# Minibinder design against an HTH araC/xylS-type domain-containing protein

The target was an HTH araC/xylS-type domain-containing protein from Prevotellaceae.

Target sequence: MDTVNKDKKERKVDFNLIADSGVADYSDGDIIVIDKLGVKPINENIKLDMILMVFCTKGRMQCDINEKTYMANAGDVIICLPNSYLSNYLISPDFESHIIGLSYSASQRKISLTSDALDIFSYVAQNPIVHLDAERQVLMSKYYSMISHKINNPHGLFHKEIMHGIFECAFYELCALISPHIQYEFGGGNIKQANLIFKKFIDELSKNEGRMRSVKFYAERLCITPKYLSFISKSVSQKTALYWVHDYTMKAIVRYLKYSNMSIKEISEKLEFPNLSFFGKFTKGHLGVSPTEFRKRQSIKKEGQ

Starting binder: MSNLMILKMNLTKEEFKEVMEQYKPLKGKGVGYDFKFNKDGTVDFLLWFDKDNVEDFTQEEQQALLFIVFQYLAKLQ

Backbone model:
Amino acid sequence: MDTVNKDKKERKVDFNLIADSGVADYSDGDIIVIDKLGVKPINENIKLDMILMVFCTKGRMQCDINEKTYMANAGDVIICLPNSYLSNYLISPDFESHIIGLSYSASQRKISLTSDALDIFSYVAQNPIVHLDAERQVLMSKYYSMISHKINNPHGLFHKEIMHGIFECAFYELCALISPHIQYEFGGGNIKQANLIFKKFIDELSKNEGRMRSVKFYAERLCITPKYLSFISKSVSQKTALYWVHDYTMKAIVRYLKYSNMSIKEISEKLEFPNLSFFGKFTKGHLGVSPTEFRKRQSIKKEGQ
Amino acid sequence: MSNLMILKMNLTKEEFKEVMEQYKPLKGKGVGYDFKFNKDGTVDFLLWFDKDNVEDFTQEEQQALLFIVFQYLAKLQ
Repeated sequence: MDTVNKDKKERKVDFNLIADSGVADYSDGDIIVIDKLGVKPINENIKLDMILMVFCTKGRMQCDINEKTYMANAGDVIICLPNSYLSNYLISPDFESHIIGLSYSASQRKISLTSDALDIFSYVAQNPIVHLDAERQVLMSKYYSMISHKINNPHGLFHKEIMHGIFECAFYELCALISPHIQYEFGGGNIKQANLIFKKFIDELSKNEGRMRSVKFYAERLCITPKYLSFISKSVSQKTALYWVHDYTMKAIVRYLKYSNMSIKEISEKLEFPNLSFFGKFTKGHLGVSPTEFRKRQSIKKEGQ
Repeated sequence: MSNLMILKMNLTKEEFKEVMEQYKPLKGKGVGYDFKFNKDGTVDFLLWFDKDNVEDFTQEEQQALLFIVFQYLAKLQ
């Protein structure tokens, strides 16, 4: 029994807990800003209910995200997504950072969900450490100094709205930085998986030569559900899985009708139809004519060469 | 060619209940799902959609989808 007794305190660190703790330099229910991480790490397993971005400006930081260890150096950003667990953070003596959190509810309201946003979140999930080149570090520091100025000058109408405007600009600038990495590392990932599944489906259809006419049979051979196979087939080929099953059966029927001396009954039996009546109905439904009439018409065409 | 996103995740029963509650506004919006209950009380969950369609979702639908997406991405991260 290898239950390591990891009764680590699991603490949900939500937006309100940070706001009430007094560590935030700014908090408004949507955004939290923290310029100084605590001097002593708390070795707890913290579940986040926010998007957390740690801009490392000096020194280095190590932490675990979902039990995987990451190291960030000056110029790096650590991006943690909601429902992720943080633990075991360690900082160098000279560590400096800007920490910005976007509450879960604010992320739902403020983020325009697009194909690009989904790709960026998918990339960040697998690559939580993002390196900023020197140009980007300067750009992000400009956005941060505007935020810092507003924190230090909290007077006037629209203060919260201005803070959010600056944050949104900075946020989308960071997303734009990440976008080129997506083209290089994730291009075609889901499409490749879908194409592979579809190729395997076609391979199984070919092996069965039209004898198995159930989408469920092929889905089971591929270790997926019939619903998912039908979705993949339609997405990749613009045809349902059932369409392809019937297409391959008809290819076999036509081949035997055209290029064999087998009787209609023998073809039906070879393709494991339950009886000749079912075979005839199936074939006529797809060809528009009976199997016998189809064969007769093909003989006439050959003669007319 | 479709611009697919496919989420495959193992959920606790509590997580599954939350995900299915968030799925309600997505019904009929081209977001498909499937699941299987495991003997250990967890749920193998599968969700799929065309990413190009999400821009046409209402704010409520986008919020619901983002909830499910963050459940998936946290398990991936």

All structures and binding effects were predicted from computer-generated interfaces, and none was measured.

## Trial 1

By the model's reckoning, the Leu4Lys, Asp52Leu, Leu66Phe and Gln77Glu variant was a far weaker binder than the starting design, which remained the current lead. The binder's terminal Gln77 had hydrogen-bonded to target Ser84 and the backbone of Ile79, Leu81 and Val124, whereas Glu77 only grazed Lys68. Glutamate lacks the amide donor that backbone carbonyls need. In the first strand, Lys4 also gave up leucine's packing against target Phe231. Either loss could have contributed.

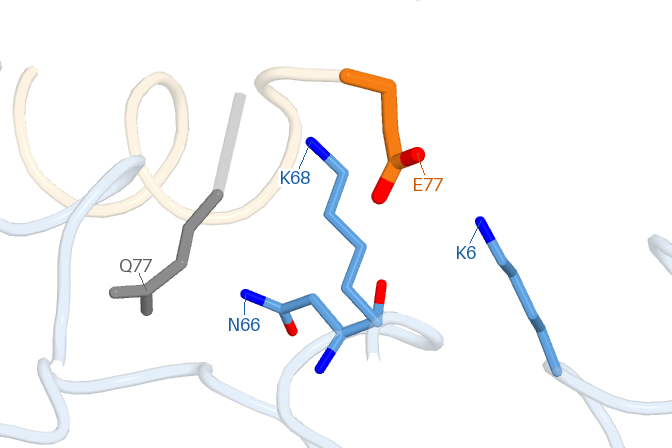
Gln77Glu near target Lys6, Asn66 and Lys68, with the old binder overlaid on the new pose (old side chain gray, new orange, target residues blue). These views use one predicted model apiece and draw its polar contacts as dashes; the text goes by what most predictions agree on, which may be fewer bonds.

## Trial 2

There was reason to expect that Phe49Trp, Asp52Ala, Leu65Ala and Phe70Tyr together made binding much weaker. In the binder's third helix, Tyr70 gained hydrogen bonds to target Ser107 but lost contact with Phe121, while Ala65 offered target Leu113 less hydrophobic surface. Trp49 added contacts with that leucine, but binder Lys51 lost its salt bridge to target Asp119. The new bonds apparently did not offset the losses.

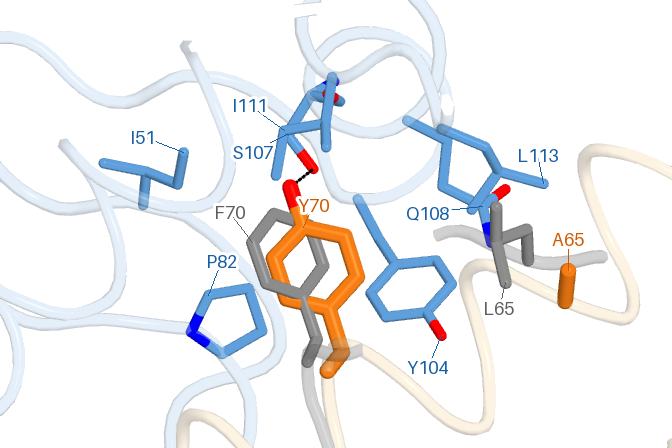
Phe70Tyr and Leu65Ala beside target Tyr104, Ser107, Gln108 and Leu113.

## Trial 3

Leu46Val, Glu55Asp, Gln59Asn and Leu66Phe were jointly predicted to be about affinity-neutral and were not kept. Val46 still packed against target Tyr228, while the shorter Asp55 and Asn59 drew back from the target. Phe66 traded target Phe121 for Tyr104, Ser107 and Ile111. Its tolerance here suggested that it was not the main liability in trial 1.

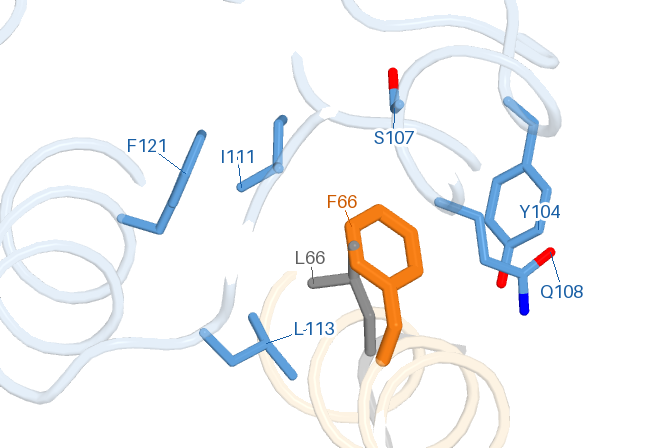
Leu66Phe among target Tyr104, Ser107, Gln108, Ile111, Leu113 and Phe121.

## Trial 4

Under Ser2Asp, Leu46Ala, Val54Phe and Gln77Thr, predicted affinity fell sharply. No reliable binding arrangement emerged, so new contacts could not be read. Threonine was probably too short to reproduce the hydrogen bonds of binder Gln77, and Phe54 may have crowded target Leu113, but no replacement was isolated.

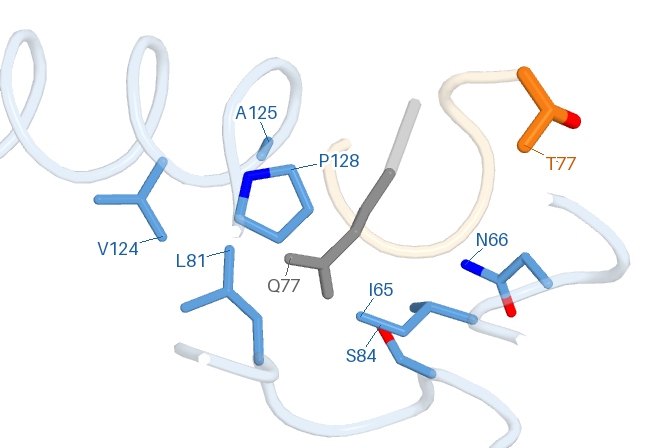
Gln77Thr overlaid on the earlier design's pose, near target Ile65, Leu81, Ser84 and Val124.

## Trial 5

It seemed from the model that Lys36Thr and Phe70Trp left affinity higher, and the variant became the current lead. Binder position 36, in the second strand, made no persistent contact before or after. Trp70 kept phenylalanine's packing against target Pro82, Tyr104 and Phe121, reached Ile51 and Leu81, and hydrogen-bonded to Ser107. Its indole offers both a broad hydrophobic face and a donor, and unlike Tyr70 it bonded without surrendering target Phe121. That made it the likelier contributor, though it was not tested alone.

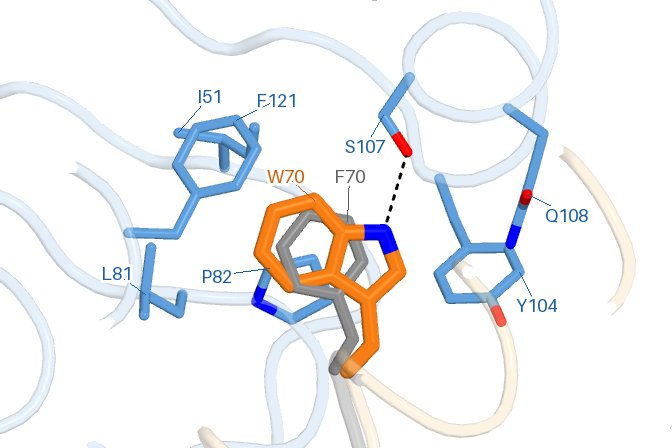
Phe70Trp among target Ile51, Leu81, Pro82, Tyr104, Ser107 and Phe121.

## Trial 6

Met5Ile was computed to be strongly unfavorable for binding. From the binder's first strand, Met5 had packed against target Leu118, whereas Ile5 touched Phe186 instead. Hydrogen bonds from binder Asn3 to target Ser115 and from binder Gln62 to the target's Leu113 backbone also disappeared. The site seemed to need methionine's flexible reach, which a branched residue of similar hydrophobicity could not supply.

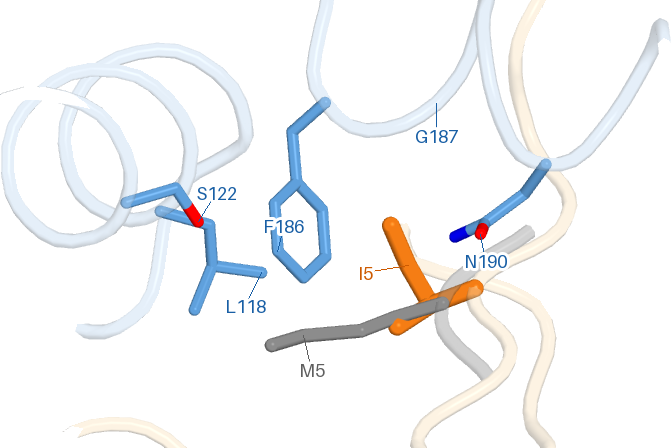
Met5Ile near target Leu118, Ser122 and Phe186.

## Trial 7

The Gln59Pro variant was, in the model, about as good a binder as the current lead and was not adopted. Gln59 had only brushed target Arg109, and proline made no lasting contact. Its place at the start of the third helix, where proline is often accommodated, may explain the tolerance.

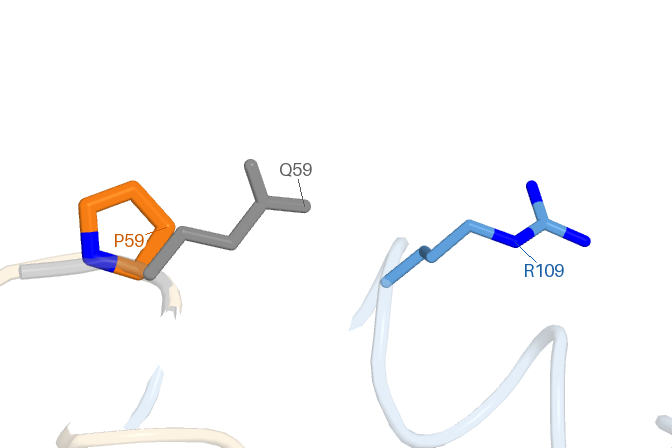
Gln59Pro near target Arg109.

## Trial 8

Thr58Ser was expected to make binding neither stronger nor weaker, and the current lead stood. Neither side chain at this binder loop position engaged the target consistently. Binder Val54 lost its contact with target Leu118 at little apparent cost.

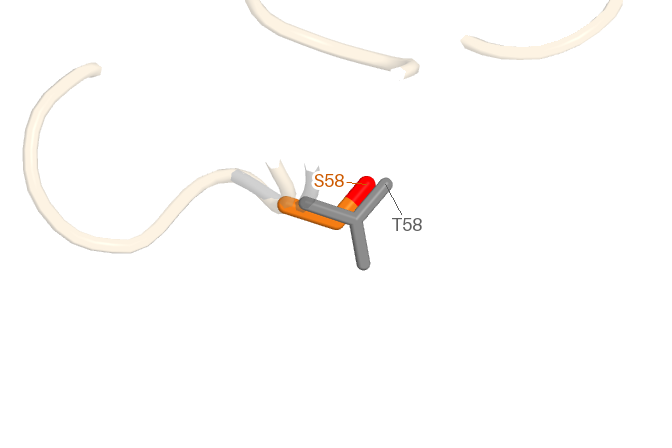
Thr58Ser, with no target residue close enough to be drawn.

## Trial 9

The prediction for Leu46Ile, Phe49Leu, Leu66Ile and Leu73Asn was a large reduction in affinity. The model could not place this variant confidently. All four positions had packed against the target, and binder Leu73 had lain against target Leu81, Phe121, Ser122 and Ala125. A polar amide would be a poor match for that largely hydrophobic patch, although the other replacements may have shared the blame.

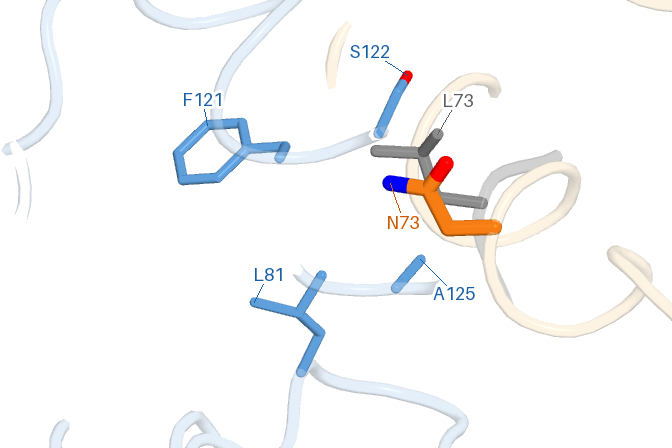
Leu73Asn near target Leu81, Phe121, Ser122 and Ala125.

## Trial 10

With Glu55Leu and Gln71Thr, modelled affinity moved steeply downward. In the binder's second helix, Glu55 had rested on target Thr114, which Leu55 did not hold. Thr71 lost only a glancing contact with target Asn83. Binder Asn3 also lost its hydrogen bond to target Ser115, but other contacts formed, and the changes did not readily explain so large a drop.

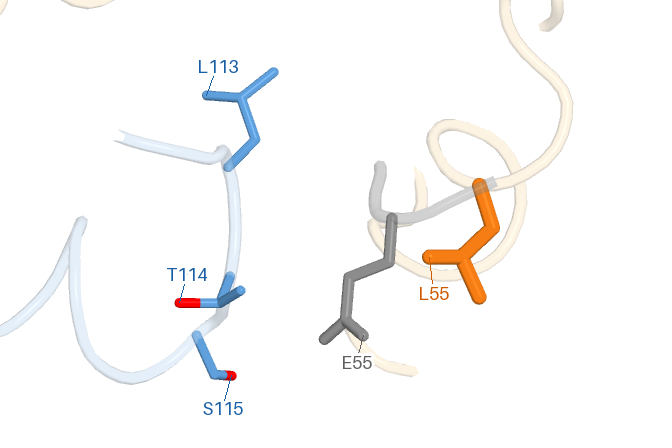
Glu55Leu near target Leu113, Thr114 and Ser115.

## Trial 11

Asp34Asn and Ala74Leu appeared to leave predicted affinity far lower, with no dependable docked structure. Asp34, in the binder's second strand, had hydrogen-bonded to target Thr225. Binder Ala74 had sat against target Asn83, with its backbone bonded to Asn66. Leucine may have been too bulky for that close approach, but its effect could not be separated from the lost charge at position 34.

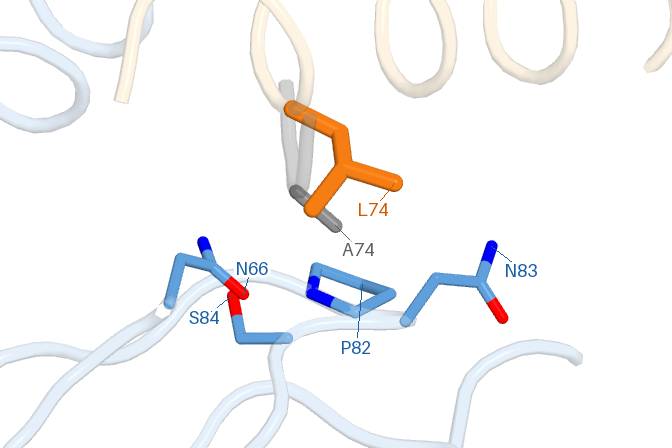
Ala74Leu near target Asn66, Pro82, Asn83 and Ser84.

## Trial 12

Leu73Phe was modelled as unfavorable for binding. The ring retained contact with target Phe121, Ser122 and Ala125 but lost Leu81. Hydrophobicity alone thus seemed insufficient at this third-helix position, where leucine's branched shape probably fitted better than a flat ring.

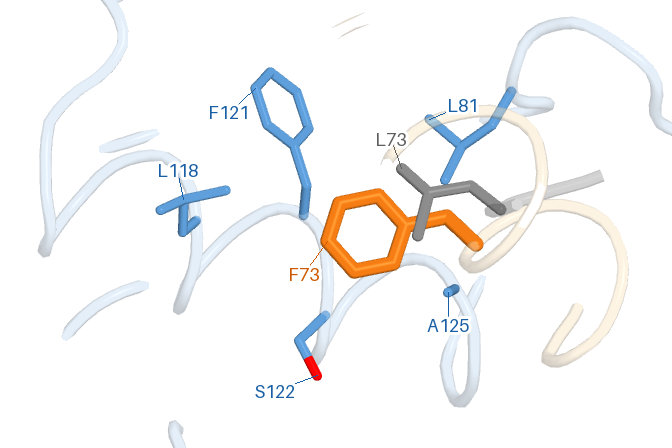
Leu73Phe among target Leu81, Leu118, Phe121, Ser122 and Ala125.

## Trial 13

By the model's estimate, the Ser2Leu, Leu4Ile, Phe67Ser and Gln71Ile variant was a stronger binder, and it became the current lead. Leu2 packed against target Ile191 and Ser235, which serine had only skimmed. Ile4 kept target Phe231, added Ala194 and made a backbone hydrogen bond to Asn190. Ser67 replaced a marginally engaged ring with hydrogen bonds to target Tyr104 and Gln108, while Ile71 remained peripheral. Both the N-terminal packing and the new polar contacts could have helped.

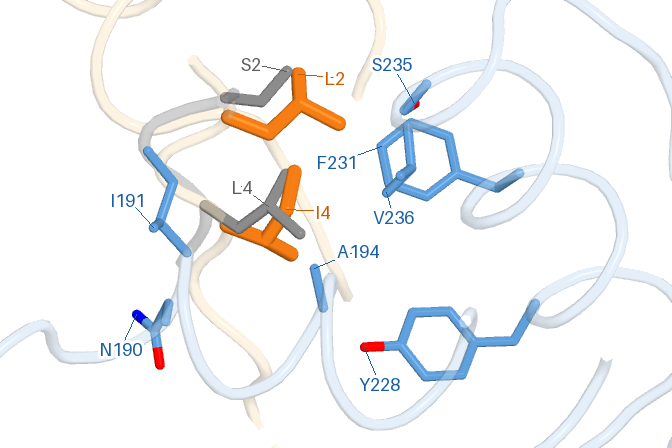
Leu4Ile and Ser2Leu near target Asn190, Ile191, Ala194, Phe231 and Ser235.

## Trial 14

Lys8Pro was expected to strengthen binding, and this variant took over as the current lead. Lys8, in the binder's first strand, had made no stable contact, whereas proline packed against target Ser237. The binding pose also shifted: binder Leu2 moved onto target Leu196, Asn3 met target Lys192, and the Ile4 backbone switched from target Asn190 to Asn195. Proline's backbone constraint may have favored this arrangement, so the gain probably reflected more than its own contact.

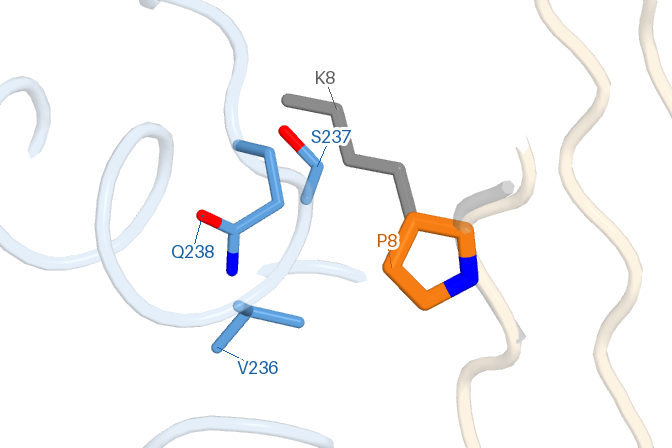
Lys8Pro near target Val236, Ser237 and Gln238, with the old binder overlaid on the new pose.

## Trial 15

Glu55Asn and Gln77Phe were together predicted to be affinity-reducing. Asn55 kept only faint contact around target Thr114. Phe77 packed against target Lys68, abandoning glutamine's hydrogen bonds to Ile79, Leu81 and Ser84, which a phenyl ring cannot make. Binder Trp70 also lost its bond to target Ser107, and binder Ala74 its bond to Asn66, suggesting that the end of the helix had loosened.

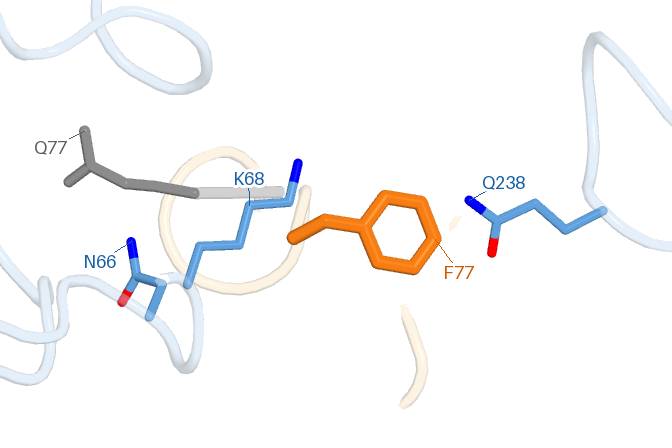
Gln77Phe near target Asn66, Lys68 and Gln238, with the old binder overlaid on the new pose.

## Final design and target preferences

The best design was that of trial 14, carrying Ser2Leu, Leu4Ile, Lys8Pro, Lys36Thr, Phe67Ser, Phe70Trp and Gln71Ile. It had a confidently modelled interface and was predicted to bind far better than the starting design.

Final binder: MLNIMILPMNLTKEEFKEVMEQYKPLKGKGVGYDFTFNKDGTVDFLLWFDKDNVEDFTQEEQQALLSIVWIYLAKLQ

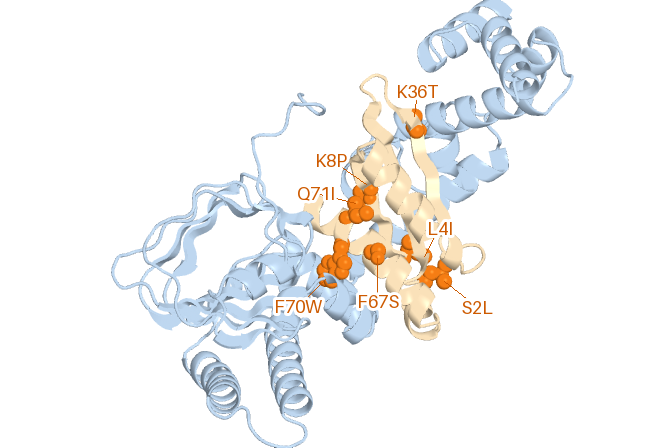
The final complex, with the target pale blue, the binder pale orange and side chains that differ from the start as orange spheres.

The predictions favored a third helix that combined close packing with well-placed hydrogen bonds. Binder Trp70 filled the hydrophobic site around target Leu81, Tyr104 and Phe121 while bonding to Ser107, and leucine fitted best at binder position 73. A small hydroxyl residue at 67 reached target Tyr104 and Gln108, and a glutamine amide at 77 engaged the target's Ile79 and Leu81 backbone and Ser84.

In the binder's sheet, the predictions favored flexible Met5 against target Leu118, hydrophobic residues at 2 and 4, and Pro8. In the final pose, binder Ile6, Leu46 and Trp48 covered the target surface around Phe198 and Ile202, while binder Asp34, Asp44 and Lys51 paired with target Lys251, Lys239 and Asp119, respectively.

Binder positions 58 and 59 tolerated the replacements tried. The clearest things to avoid were isoleucine at 5 and phenylalanine at 73. Replacing Gln77, making position 73 polar and enlarging Ala74 also accompanied weaker predicted binding, though only in combination with other replacements.